Side-chain substitutions in a nanobody directed at a MaoC family dehydratase

The target is a MaoC family dehydratase from Nitrospinaceae, possibly a single domain of it: MPKFKEIQIGDSASIERVICLKDIETFSNLTGDKNPLHVDQSFAEKSKFGSRVAHGMLTSSFISTLIGVTLPGEGSIITNISLDFRKPVFIDDSLRTTIEVTKKIDLSKQVHFKIKICNQHSEVVISGIVKAICRE

The starting nanobody, numbered sequentially rather than by an antibody scheme, is: QVQLQESGGGLVQPGGSLRLSCAASGFAISKYEMRWYRQAPGEEREFVAFIYARGGRTNYADSVKGRFTISRDNGKNTLYLQMNSLKPEDTAVYFCVARIGAMEFSWGQGTQVTVSS

In silico complex, binder last:
């Protein structure tokens, strides 16, 4: 786990996750987000998607894993997330989430990251920025 | 060059069975969500069934549940639709479909299924 002074612009981390049906069910039950596009197969079949799509908040959640576990890691605090949801994510899609350091602010120990989440077809499904404060 | 070619359609009596095949080329069907759609004369295309890329999990339209079975043979790179207990309402052109991007689909040419006494 790098300390703030060890973090450099251009540093990156990534994580891969398959979004399975169980993840969607668990997220729906945990959060109460039961939008039929996510949980009702008959409803989703009639939509432009043709099948259920994952919650955008679920598919973006692995940003928090990277920030809190890897870069900056333990003790970091996310202060801002700004995301564009560009494409839907379906059950059993494989997502690669990448964060890359774009800016450091020494006084507040704040790090800014650009975010890219890509599916198995190499399409960007989510992009954006996250800001976090390092432990030390 | 993604290509999908359906076969196995034809004329069948009510209560009969047919097995549709969809031979795929230019990609491995094991890596993609595969679907069947159908279109009756004067109607919009409607969902029939799909099979997920991973785990072999399937879903069906309510109108075909219990009668139709989607499956694939990855070794032959072929998708199947076993249709049992056919009804006149199942008369349609059946299309094999691959989801090759988040909102990008490759369609076959279709095969006619006619259920008539």

All structures and binding outcomes described here are computational predictions, not measurements.

The first step is R35->Q in the binder's CDR1, and predicted binding goes down. In the starting design, which is the incumbent, R35 hydrogen bonds to the target's S51 and to the backbone of its F49. The variant cannot be placed on the target with confidence, so its contacts are unknown. Glutamine can also donate hydrogen bonds, but it is shorter and uncharged, and may fail to reach this loop.

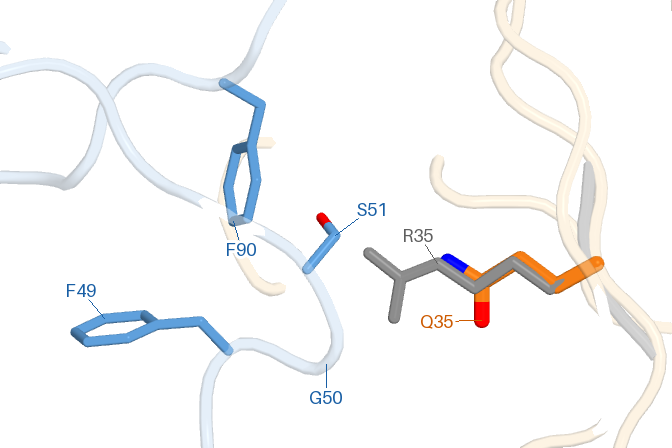
R35->Q, overlaid on the incumbent's pose near target F49, G50 and S51, with the old side chain in gray, the new one in orange and target residues in blue. In every panel, a dashed line is a polar contact in that particular model; the text goes by what most predictions agree on, which may be fewer bonds.

The substitution I100->L, in CDR3, is predicted to be roughly neutral for binding. I100 hydrogen bonds to the target's H121 through its backbone, whereas L100 only grazes that residue. The exchange preserves size and hydrophobicity, which may be why the looser contact costs so little. The incumbent keeps isoleucine.

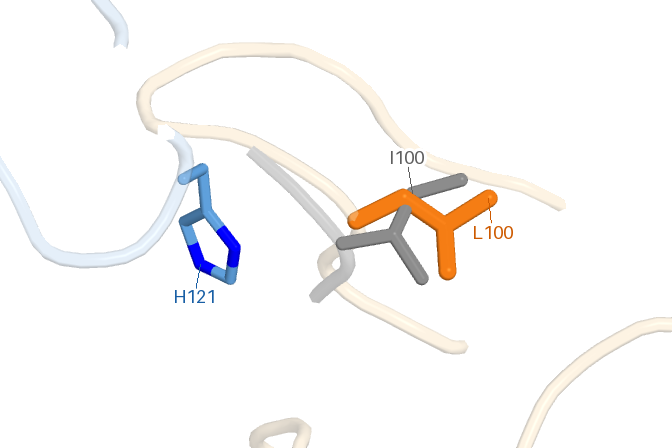
I100->L beside target H121.

In the A102->Y variant, the binder's modelled hold on the target is much weaker. A102, in CDR3, rests against target K87 and P88 while its backbone hydrogen bonds to target E123. No reliable binding mode emerges with tyrosine. A methyl group seems to suit this close approach, and a large ring would probably push the backbone away from its partner.

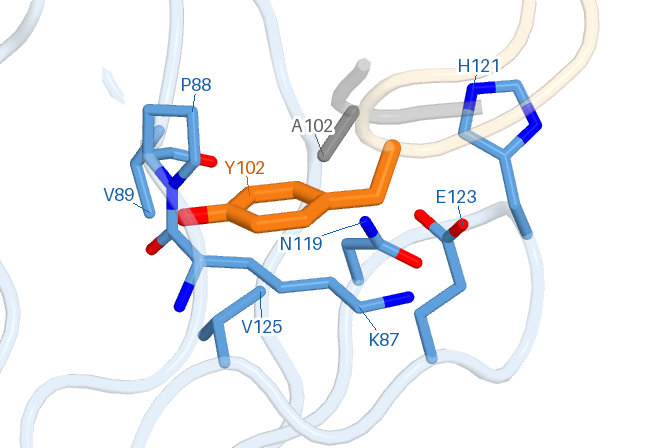
A102->Y, overlaid on the incumbent's pose near target K87, P88 and E123.

Once R99->N is in the sequence, expected affinity is far lower. This CDR3 arginine lies against the target's F90 and forms a salt bridge with its D93, so one side chain serves both an aromatic and an acidic neighbour. Asparagine has neither the length nor the charge for that double role, which plausibly explains why the variant has no dependable placement.

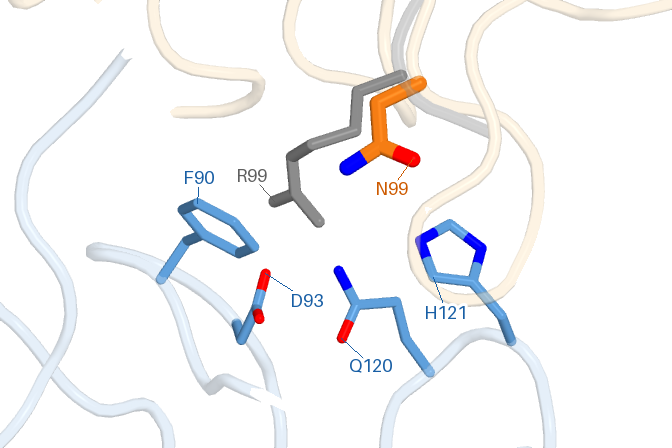
R99->N, overlaid on the incumbent's pose near target F90 and D93.

With R35->L, predicted binding drops sharply. A leucine side chain cannot make the hydrogen bonds that arginine offers to target S51 and the F49 backbone, and the arrangement of the complex becomes uncertain. Despite the nearby phenylalanine, the target appears to ask for a polar partner here.

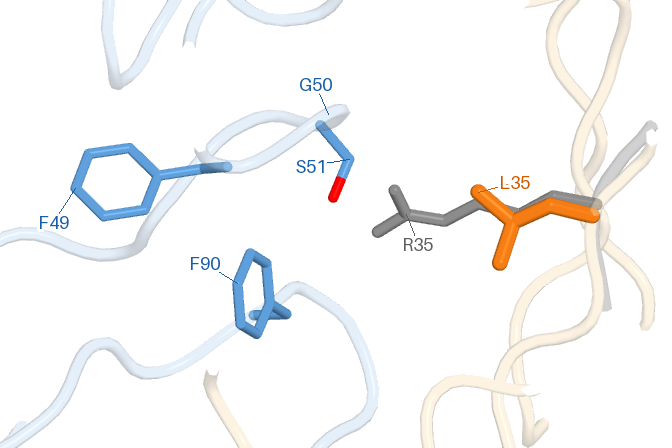
R35->L near target F49, G50, S51 and F90.

The next step, R35->M, is computed to be strongly destabilizing for binding. Methionine mimics the long, flexible stem of arginine but lacks the tip that bonds to the target's F49 and S51, and it too yields no trustworthy pose. Both nonpolar replacements fare worse than glutamine, which suggests that hydrogen bonding matters and that arginine's reach or charge adds to it. R35 stays.

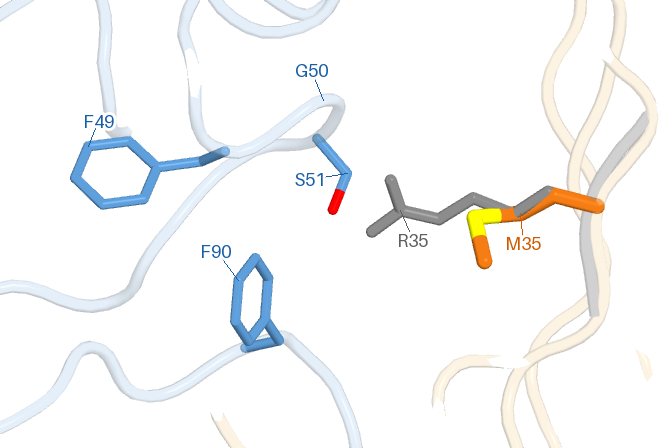
R35->M, overlaid on the incumbent's pose near target F49, G50 and S51.

The G101->R variant has a weaker predicted hold on the target. G101, in CDR3, makes only marginal contact with target H121 and E123. An arginine might in principle pair with E123, but the variant's position on the target is too uncertain to show any such pairing. Glycine lies between binder residues 100 and 102, both of which bond to the target through their backbones, and its small size or flexibility may permit that geometry.

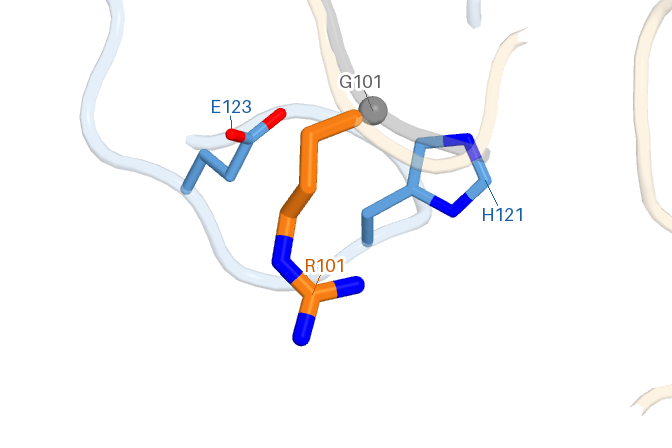
G101->R near target H121 and E123.

Once F50->V is introduced in CDR2, expected affinity is higher. F50 packs against target Q41 and S51, while the smaller V50 merely brushes Q41. The gain thus comes with less contact at this position, and the contacts alone do not explain it. One possibility is that the ring crowds a polar patch and valine lets neighbouring residues settle. This variant becomes the incumbent, and V50 is carried forward.

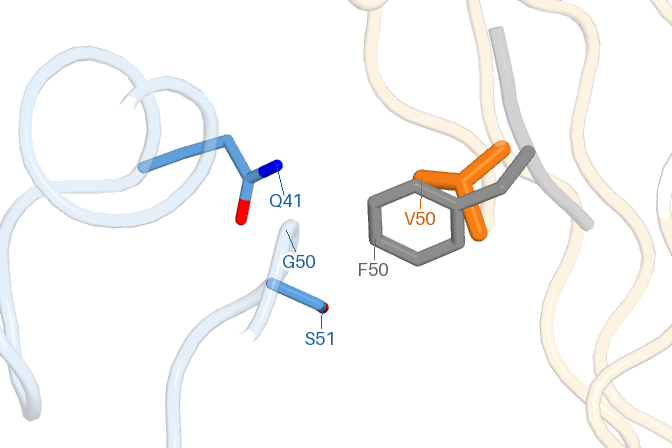
F50->V near target Q41, G50 and S51.

With R57->P, also in CDR2, predicted binding stays about where it is. In the new incumbent, R57 lies against target L21 and forms a salt bridge with target D92. Proline scarcely reaches either, and the binder's R54 also loses its packing against D92. That these losses make so little difference suggests that this salt bridge contributes less than the contacts of R99. The incumbent retains R57.

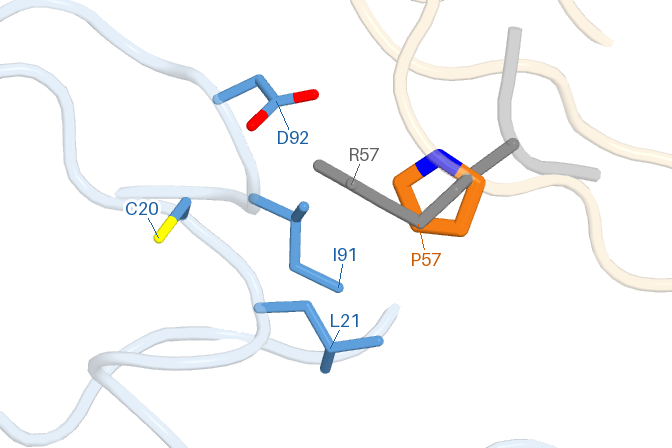
R57->P near target L21, I91 and D92.

The substitution A102->H is predicted to destabilize binding severely. Alanine's fit against target K87 and P88, with its backbone bond to E123, gives way to a complex that cannot be modelled with confidence. Histidine is smaller than tyrosine and chemically different, yet it also does badly, which points to the bulk of a ring as the shared problem.

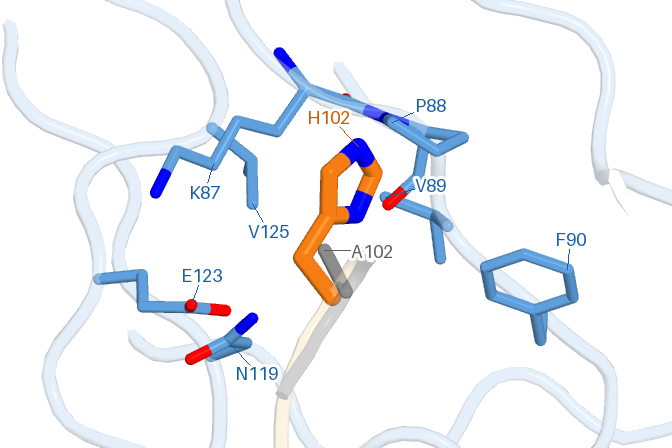
A102->H, overlaid on the incumbent's pose near target K87, P88 and E123.

In the R99->Q variant, the computed hold on the target is far weaker. Glutamine is one methylene longer than asparagine, but it cannot reproduce the salt bridge to target D93 and offers less surface than arginine to target F90. Again there is no credible pose. A neutral amide of either length appears insufficient, although these variants do not separate the effect of charge from that of reach.

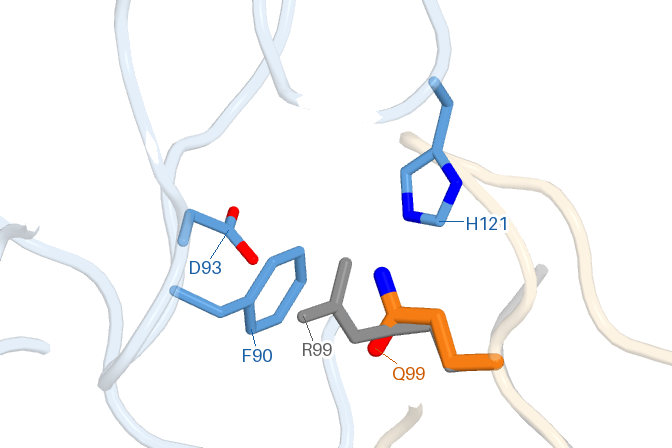
R99->Q, overlaid on the incumbent's pose near target F90 and D93.

Once F105->Y is made in CDR3, expected affinity is lower. F105 has only a glancing contact with target F49, whereas Y105 gains a hydrogen bond to that residue's backbone. The new contact does not account for the decline. The hydroxyl may pay a price for shedding water, or disturb the binder's R35, which bonds to the same target residue. Phenylalanine is kept.

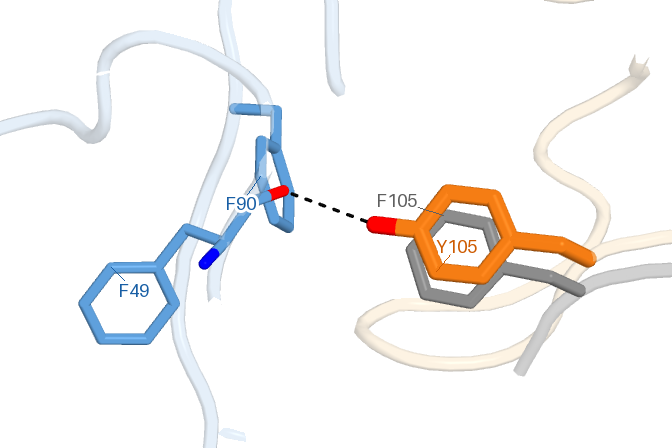
F105->Y near target F49 and F90.

With Y32->F in CDR1, predicted binding is essentially unchanged. Both rings pack against the target's H121, so the tyrosine hydroxyl seems to add little. The incumbent continues with Y32.

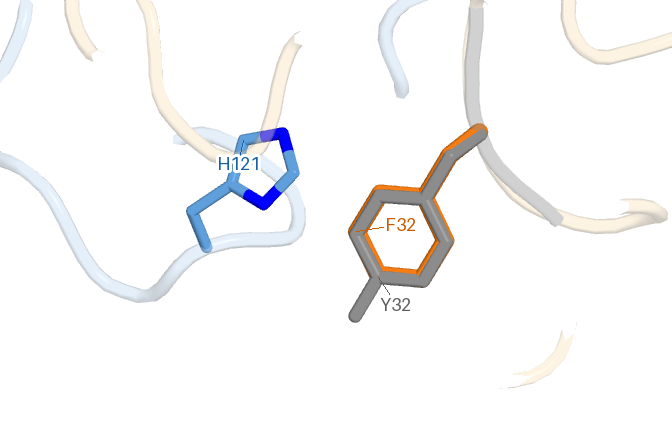
Y32->F beside target H121.

The G101->T substitution is computed to be highly destabilizing for binding. Glycine's light contact with target H121 and E123 leaves little to lose directly, yet the variant cannot be positioned reliably. Threonine does worse than the larger arginine, so size alone is an unlikely explanation. Both may oppose a loop shape that glycine allows, with threonine's branching next to the backbone being the more restrictive.

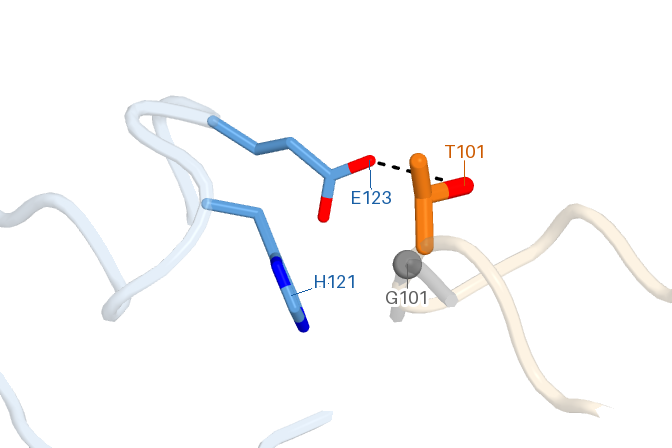
G101->T near target H121 and E123.

In the Y32->L variant, the binder's predicted hold on the target is stronger. Tyrosine packs against target H121, while leucine makes only slight contact with it, so no new interaction explains the improvement. Since phenylalanine makes little difference, the benefit probably comes from replacing the ring, perhaps by leaving more room for H121 and the binder's CDR3. The variant, carrying both L32 and V50, becomes the incumbent.

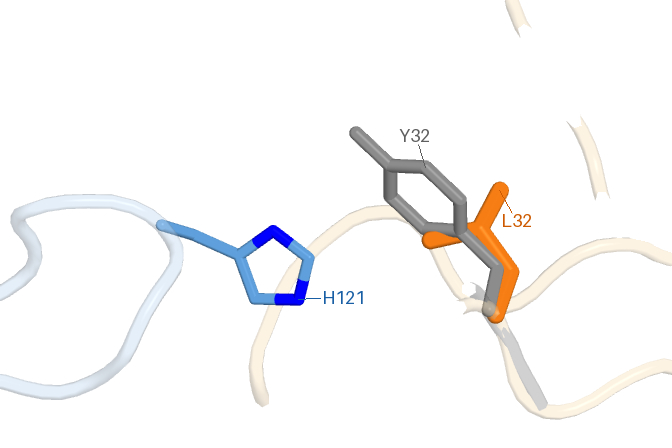
Y32->L beside target H121.

Once Y52->H is present in CDR2, expected affinity is about the same. In the incumbent, Y52 hydrogen bonds to target Q41 and packs against target I91. Histidine keeps the packing but loses the hydrogen bond, which suggests that this bond is dispensable and that either ring covers I91 adequately. The incumbent retains tyrosine.

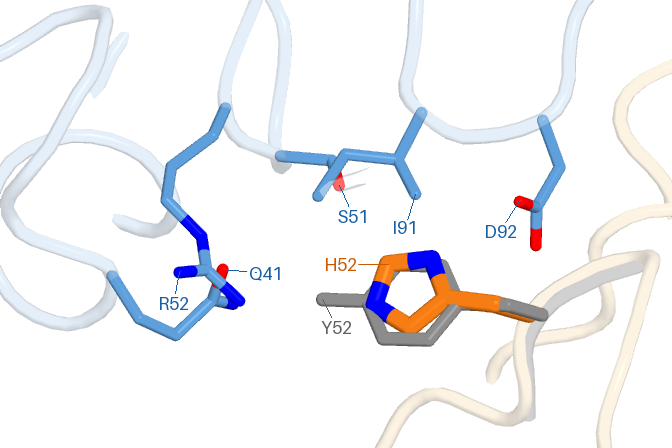
Y52->H near target Q41 and I91.

The best design overall carries F50->V and Y32->L. It is predicted to bind far better than the starting nanobody, although confidence in its modelled interface is only moderate. Its sequence is: QVQLQESGGGLVQPGGSLRLSCAASGFAISKLEMRWYRQAPGEEREFVAVIYARGGRTNYADSVKGRFTISRDNGKNTLYLQMNSLKPEDTAVYFCVARIGAMEFSWGQGTQVTVSS

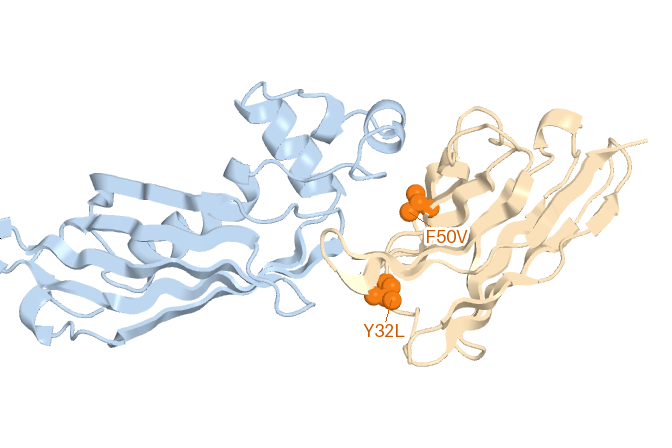
The whole final complex, with the target in pale blue, the binder in pale orange and the side chains that differ from the start as orange spheres.

Against this target, the predictions favor an interface carried by two arginines and a closely fitted CDR3. Binder position 35 needs a long hydrogen bond donor, and in the final model its arginine bonds to the backbone of target F49 and packs against G50. Position 99 needs arginine's combination of length and positive charge to meet target F90 and D93. Glycine at 101 and alanine at 102 appear to let the CDR3 backbone bond to target H121 and E123, with A102 resting on target K87 and P88. Further contacts, whose importance is untested, include binder M103 against target F49, P88 and F90, and binder R54 against target V18 and D92.

Smaller aliphatic side chains are favored over aromatic rings at binder positions 32 and 50, even though they touch the target less. Position 52 accepts tyrosine or histidine against target I91, position 100 accepts isoleucine or leucine, and position 57 can give up its salt bridge. The changes to avoid are neutral replacements for R35 or R99, a side chain at 101, a ring at 102 and an added hydroxyl at 105. In these models, an extra contact is no guarantee of tighter binding.